Designing a minibinder against an Aquificaceae methyl-accepting chemotaxis protein

Our target, a methyl-accepting chemotaxis protein from Aquificaceae, has this sequence: MAEEKSLECGKYMEELSKLTESLMKIAKQSNLLALNAAIEAARVGESGKGFAVVASEFRKLADNTSKLSKEIKTIVDRLAEALQEVEDADGSGKE

Our starting minibinder, the first reference for comparison, is: ESLLERIARRFDPEERRLFERFVEAGLSGDDPERARLLRSLARNQEREESYLRALERQADRVERRVRRSGPRSRGARALERYARRLRRVLRQ

The two are predicted to dock like this:
């Protein structure tokens, strides 16, 4: 009964961790793409001004996602720690 | 609707027209490198939003599971607090 609860919650925690890692990777990828877009905009000069605005906006969005993913990771790590404490307490009959 | 349209709404009418011409030229193949970059950026933004929604769903599942578990140990209270905080962060 307690083991089934722990296992079920552990699967959700593992998925949270995987999704958080994926979000962090995508945010990094988006920042690199926005940098590439800024470089391309500079290469084409005046005709690239609209593209530079787009690159700047994408850079801001990617930066915000990067900051958010780090905050999520901190909370997910704390959640995993708290789950371990609950699992340890449920198995407190250990000698 | 699309991320590019959301960005376009931030411009005044003259800037918007220039931006839309620029995007159209990139998508029409006049500048294939710009078209590739724009499509990749838009796709990554959609993937970010998809991951955030999936995270919110998983956080909701954890919070509900913790609320049903019963005992009010320090660990259970911490677990509920962090699950609730995670959901709040994901909804902003």
């Amino acid at each position: 009964m307690a083991e089934e609860k722990s296992l079920e919650c552990g699967k959700y925690m593992e998925e949270l961790s995987k999704l958080t890692e994926s979000l962090m990777k995508i945010a990094k990828q988006s920042n690199l793409l926005a940098l590439n877009a800024a470089i391309e905009a500079a290469r084409v000069g005046e005709s690239g001004k609209g593209f530079a605005v787009v690159a700047s906006e994408f850079r801001k969005l990617a930066d915000n996602t990067s900051k958010l993913s780090k905050e999520i990771k901190t909370i997910v790590d704390r959640l995993a720690e708290a789950l371990q404490e609950v699992e340890d307490a449920d198995g407190s009959g250990k000698e | 609707e699309s991320l590019l349209e959301r960005i376009a709404r931030r411009f005044d009418p003259e800037e918007r027209r220039l931006f839309e011409r620029f995007v159209e030229a990139g998508l029409s193949g006049d500048d294939p490198e710009r078209a590739r970059l724009l499509r990749s950026l838009a796709r990554n933004q959609e993937r970010e939003e998809s991951y955030l929604r999936a995270l919110e769903r998983q956080a909701d599942r954890v919070e509900r599971r913790v609320r049903r578990s019963g005992p009010r140990s320090r660990g259970a209270r911490a677990l509920e607090r962090y699950a609730r905080r995670l959901r709040r962060v994901l909804r902003q």

All structures and binding effects here are computed rather than measured, and they may be mistaken.

Trial 1. The predicted effect of L52F, L55R and R65A on binding, judged against the reference, is a large reduction. In the starting binder, Leu52 lies against target Leu23 and Leu68, Leu55 lies against target Leu16 and Leu19, and Arg65 forms a salt bridge with target Glu8. The variant has no reliable docked position. Placing a charge among leucines is a plausible cause, but we cannot separate it from the larger ring or the removed salt bridge.

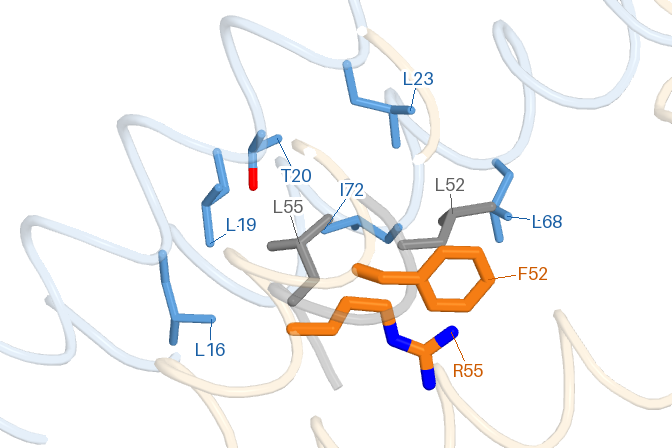
L55R and L52F, laid onto the earlier pose near target Leu16, Leu19, Leu23 and Leu68, with old side chains gray, new ones orange and target residues blue. Only one of the repeated predictions is pictured each time, with dashes for its possible hydrogen bonds; the text goes by what most predictions agree on, which may be fewer bonds.

Trial 2. In the presence of L86F, predicted binding appears greatly diminished. Leu86, on the binder's fourth helix, nestles against target Leu16, Ile72 and Ile75. With phenylalanine there, the complex cannot be modelled with confidence. Both side chains are hydrophobic, so we suspect shape: a flat, rigid ring may fit these branched neighbours poorly.

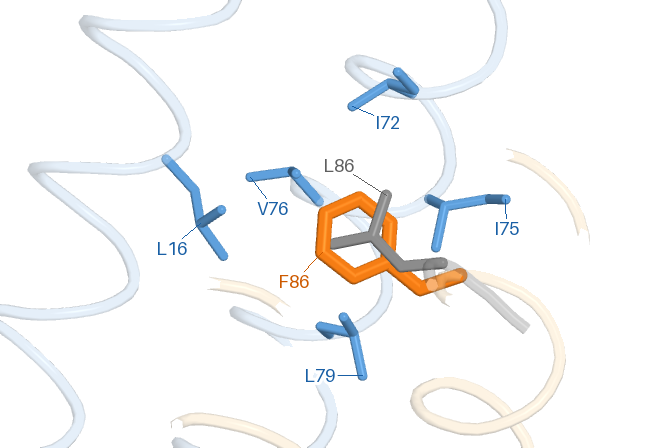
L86F beside target Leu16, Ile72, Ile75, Val76 and Leu79.

Trial 3. Next we assess the R34A, N44V and S69N variant, which is predicted to bind far less strongly than the reference. Binder Arg34 rests on target Phe51, binder Asn44 touches target Ile26 and hydrogen-bonds to Ser30, and binder Ser69 only grazes target Lys5. No dependable arrangement emerges for the variant. Alanine has little reach and valine cannot make that hydrogen bond, but no single substitution can be blamed.

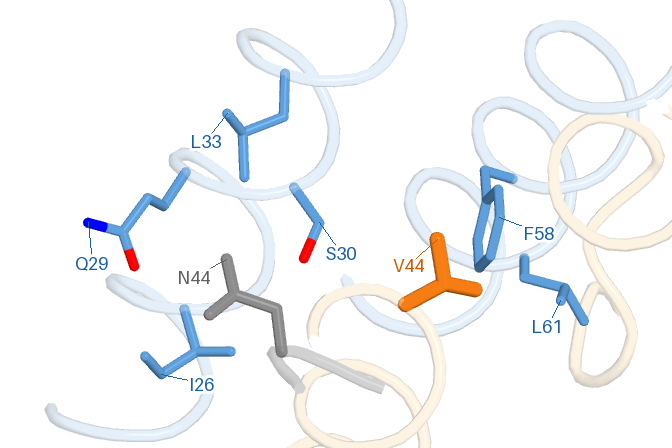
N44V, laid onto the earlier pose near target Ile26, Gln29, Ser30 and Leu33.

Trial 4. For G75W, the computed effect on binding is a large reduction. Binder Gly75 hardly reaches target Ala82, Glu85 and Val86, whereas tryptophan presses against the latter two. Elsewhere, binder Arg10, Phe11 and Leu52 lose contacts, and binder Arg72 comes near the like charge of target Lys5. The bulky ring may gain its local packing by shifting the rest of the interface.

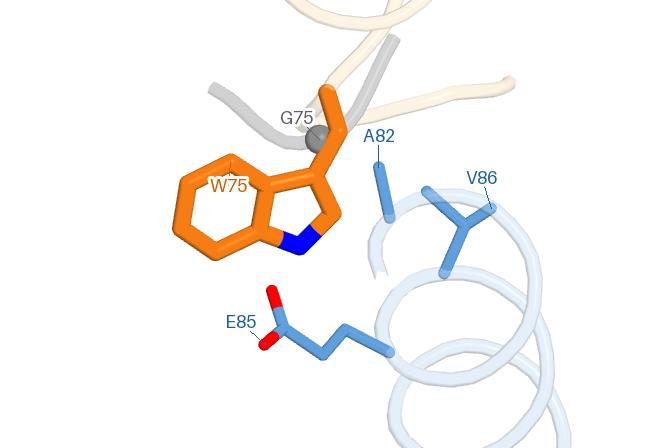
G75W beside target Ala82, Glu85 and Val86.

Trial 5. With L55M, predicted binding appears enhanced. Methionine, on the binder's third helix, keeps leucine's contacts with target Leu16 and Leu19 and also reaches Leu23. Some packing shifts elsewhere, with both gains and losses. A longer, flexible, uncharged chain probably follows this leucine-rich surface more closely. We carry L55M forward in the new reference.

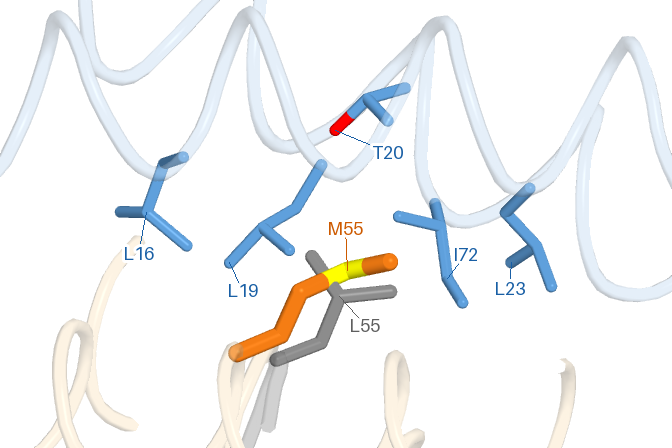
L55M among target Leu16, Leu19, Thr20, Leu23 and Ile72.

Trial 6. The A54V, Q58A and L86F variant is expected to bind far less strongly than the reference. Binder Val54 keeps alanine's contact with target Leu19, while Ala58 retains target Leu16 but gives up Glu15. Binder Phe86 touches the same residues as leucine did, and binder Leu52 loses target Leu68. Given trial 2, L86F is a suspect, though its contacts alone do not explain the drop.

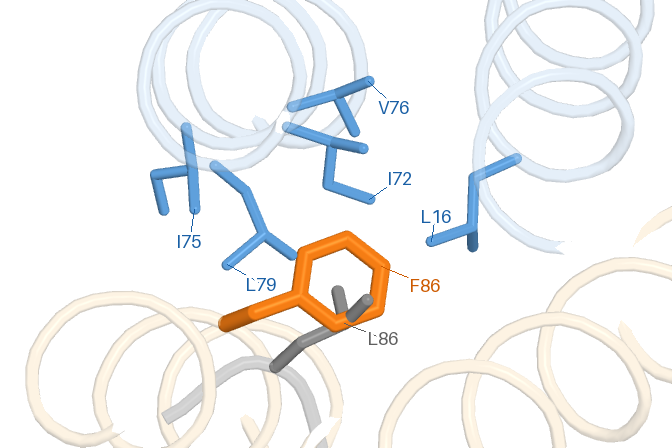
L86F against target Leu16, Ile72, Ile75, Val76 and Leu79.

Trial 7. The predicted effect of V62L, judged against the reference, is about neutral. Binder Val62 sits against target Cys9 and Tyr12, and leucine keeps both while extending to target Leu79. There seems to be room for a slightly larger aliphatic group, but little reward for it. We keep valine.

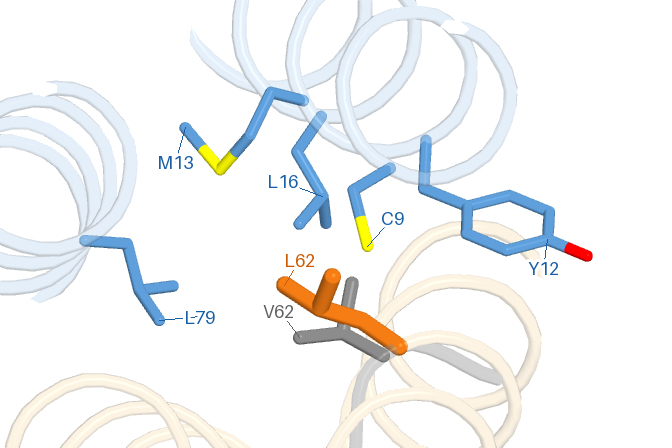
V62L near target Cys9, Tyr12, Met13, Leu16 and Leu79.

Trial 8. In the presence of E48L, computed binding appears essentially unaffected. Binder Glu48 lies against target Leu23 and Thr65 and hydrogen-bonds to that threonine. Leucine gives up the bond and lies against target Ile26 and Thr65. Hydrophobic packing, and no longer having to shield a charge from water, may offset the loss. The reference stays unchanged.

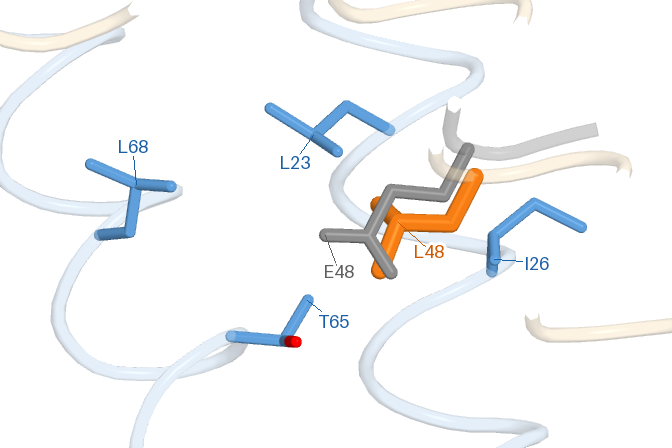
E48L near target Leu23, Ile26, Thr65 and Leu68.

Trial 9. When we assess the L79F variant, it is predicted to bind far less strongly than the reference. The binder's Leu79 meets the target's own Leu79, along with Ala82 and Leu83. Phenylalanine keeps all of these and adds target Met13. The contacts therefore do not account for the result, although the ring may sit awkwardly in a space suited to leucine.

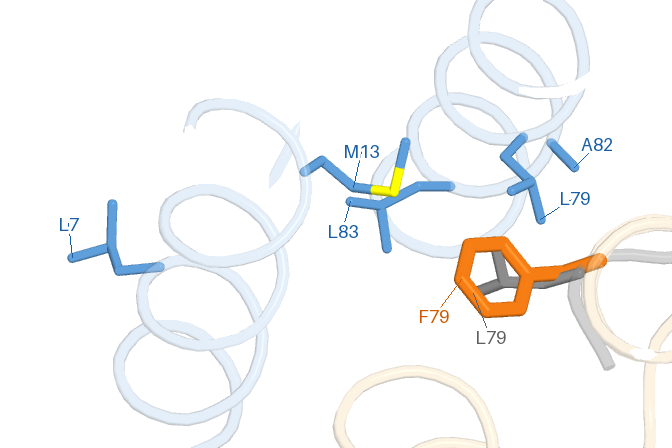
Binder L79F near target Leu7, Met13, Leu79, Ala82 and Leu83.

Trial 10. The modelled effect of L79W on binding is a reduction. Tryptophan also reaches target Met13, but it loses Ala82, and binder Leu86 parts from target Leu16. This larger ring costs less than phenylalanine did, so size alone is not the explanation. We infer that leucine's branched shape suits the site better than either aromatic group.

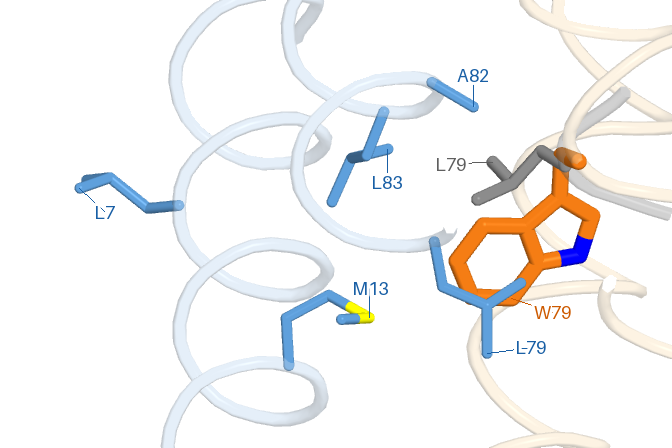
Binder L79W near target Leu7, Met13, Leu79, Ala82 and Leu83.

Trial 11. With R10Q, L41F and A83H together, predicted binding appears enhanced. Binder Leu41 touches target Leu33 and Phe58, and phenylalanine extends this to Ser30 and Leu61. Binder position 10 only brushes target Glu57 and Leu61 before and after, as position 83 does target Leu79. The ring's broader packing is an attractive explanation, but this trial does not isolate it. All three substitutions enter the new reference.

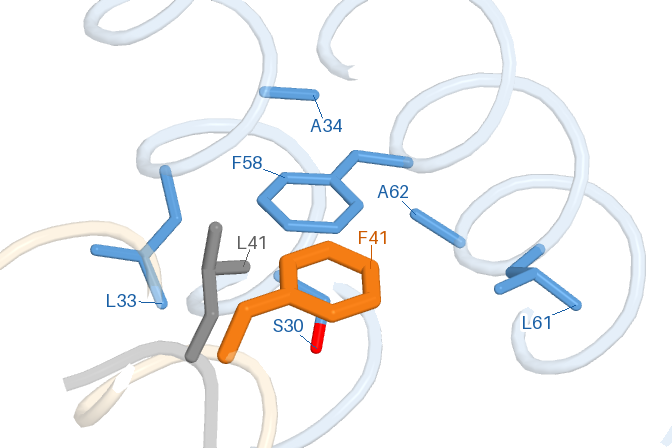
L41F among target Ser30, Leu33, Ala34, Phe58, Leu61 and Ala62.

Trial 12. The R34I, F41G and Y82E variant is expected to bind about as strongly as the reference. Binder Ile34 still meets target Phe51, and binder Glu82 still meets target Arg78 and Leu79. Gly41, however, scarcely touches the target, and binder Asn44 loses its hydrogen bond to target Ser30. The contacts do not tell us why these losses are tolerated. We keep the reference.

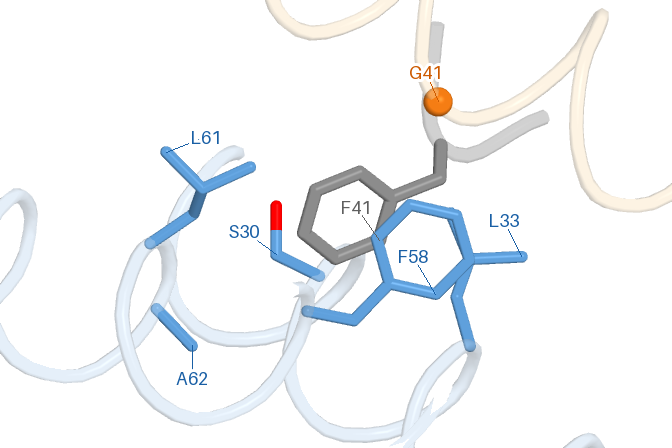
F41G near target Ser30, Leu33, Phe58, Leu61 and Ala62.

Trial 13. The predicted effect of Y82E alone is about neutral. Like the binder's tyrosine, glutamate lies along target Arg78 and Leu79. Its charge could complement that arginine, but no salt bridge appears, and binder Arg85 now sits near the same positive charge. An aromatic ring seems unnecessary here, and Y82E is unlikely to have compensated for much in trial 12. Tyrosine stays.

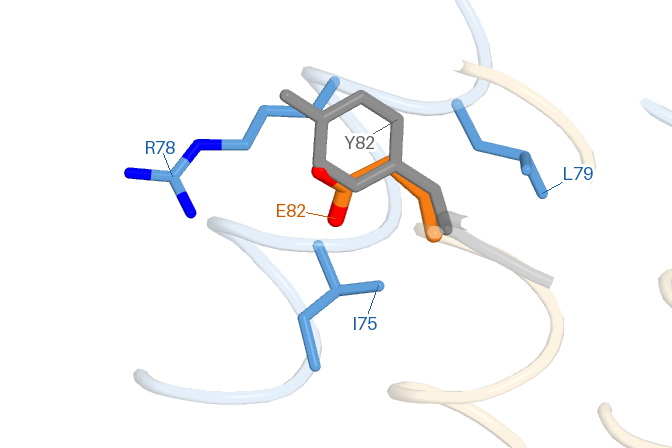
Y82E beside target Ile75, Arg78 and Leu79.

Trial 14. In the presence of R65Y, V66A and L86F, computed binding appears diminished. Binder Arg65 touches target Cys9, and tyrosine adds Lys5, Ser6 and Leu83. Binder Ala66 keeps valine's contact with target Val86. Binder Phe86 trades target Val76 for Leu16, while binder Val89 loses target Ile72. L86F again accompanies a decline, but we cannot apportion it among the substitutions.

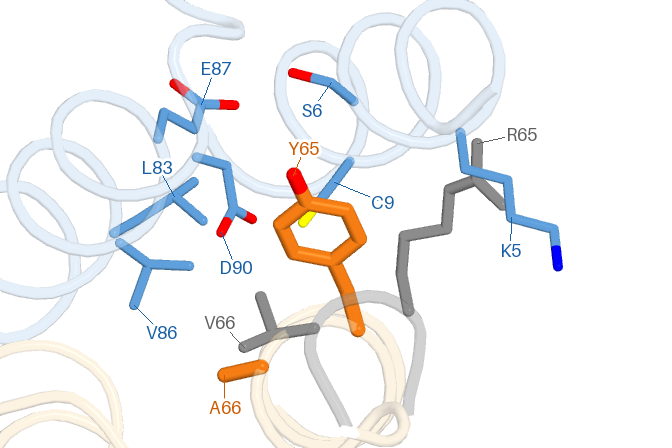
R65Y and V66A near target Lys5, Ser6, Cys9, Leu83 and Val86.

Trial 15. We assess the L3I, F11I and L86A variant, and it is predicted to bind far less strongly than the reference. Binder Leu3 has no consistent partner, binder Phe11 covers target Val53 and Glu57, and binder Leu86 engages target Ile72, Ile75 and Val76. The variant cannot be placed reliably on the target. Shrinking positions 11 and 86 probably removes useful hydrophobic surface, though neither change is isolated.

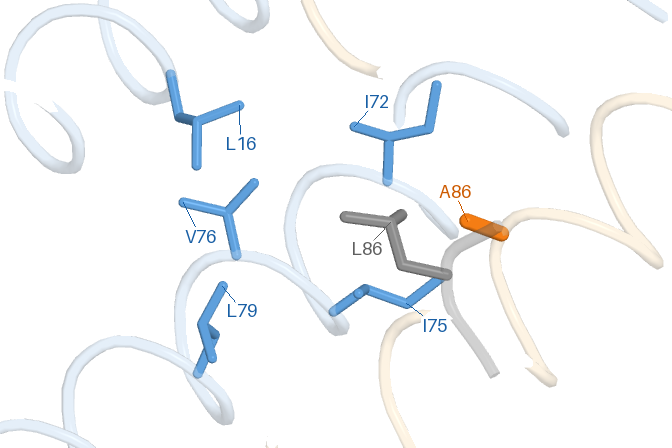
L86A near target Leu16, Ile72, Ile75, Val76 and Leu79.

Trial 16. The predicted effect of F41L, judged against the reference, is a large reduction. Leucine keeps target Leu33 and Phe58 but loses Ser30 and Leu61. Binder Glu33 and Leu37 also lose target Glu40 and Ala37, respectively. This single reversal supports a real contribution from Phe41 in trial 11. Yet glycine was tolerated alongside R34I and Y82E, so lost packing cannot be the whole story, and the effect may depend on the surrounding sequence.

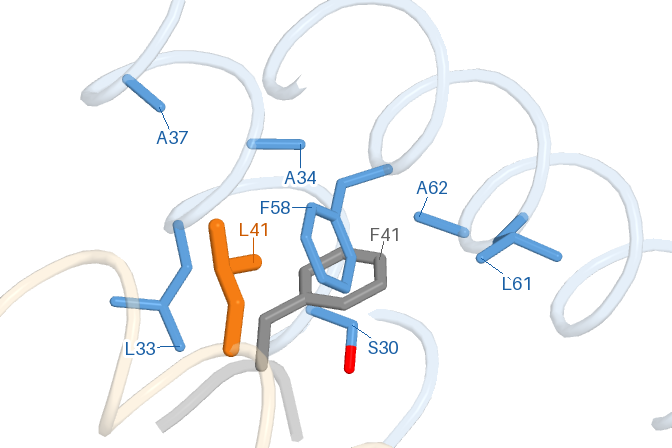
F41L among target Ser30, Leu33, Ala34, Phe58 and Leu61.

Our best design is the one from trial 11, carrying R10Q, L41F, L55M and A83H. It is predicted to bind far better than the starting design, with a confidently modelled interface.

Its sequence is: ESLLERIARQFDPEERRLFERFVEAGLSGDDPERARLLRSFARNQEREESYLRAMERQADRVERRVRRSGPRSRGARALERYHRRLRRVLRQ

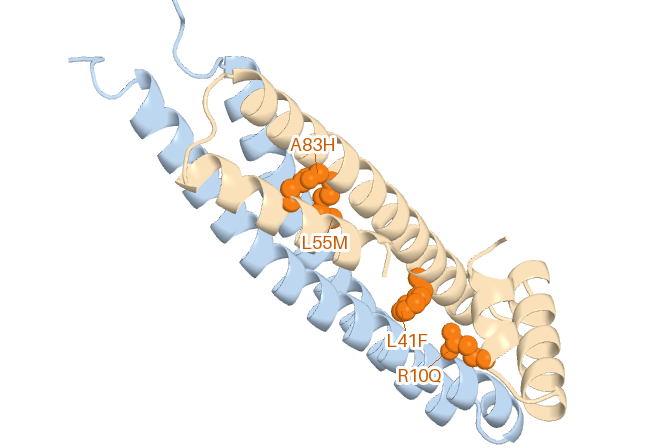
The whole final complex, with the target pale blue, the binder pale orange and the side chains that differ from the start as orange spheres.

What does this target want from a binder? The predictions favor closely fitted hydrophobic side chains along its helices, supplied mainly by the binder's third and fourth helices. At binder position 55, they favor flexible methionine, reaching target Leu16, Leu19, Leu23 and Ile72. At position 41, they prefer phenylalanine to leucine against target Ser30, Leu33, Phe58 and Leu61, with the caveat that glycine is tolerated in one combination. They favor leucine at 79, facing target Leu79, Ala82 and Leu83, and at 86, facing target Ile72, Ile75 and Val76.

Other binder positions look more forgiving: 48 accepts glutamate or leucine, 62 valine or leucine, and 82 tyrosine or glutamate. Binder Phe11, Asn44 and Leu52 are sensible to retain, although they were changed only in combinations.

The predictions argue against phenylalanine at binder position 86, either phenylalanine or tryptophan at 79, and tryptophan at 75. Less certainly, they discourage a charge at 55 or alanine at 86. Above all, they favor a fit that preserves the whole interface, since a larger side chain can gain neighbours while predicted binding falls.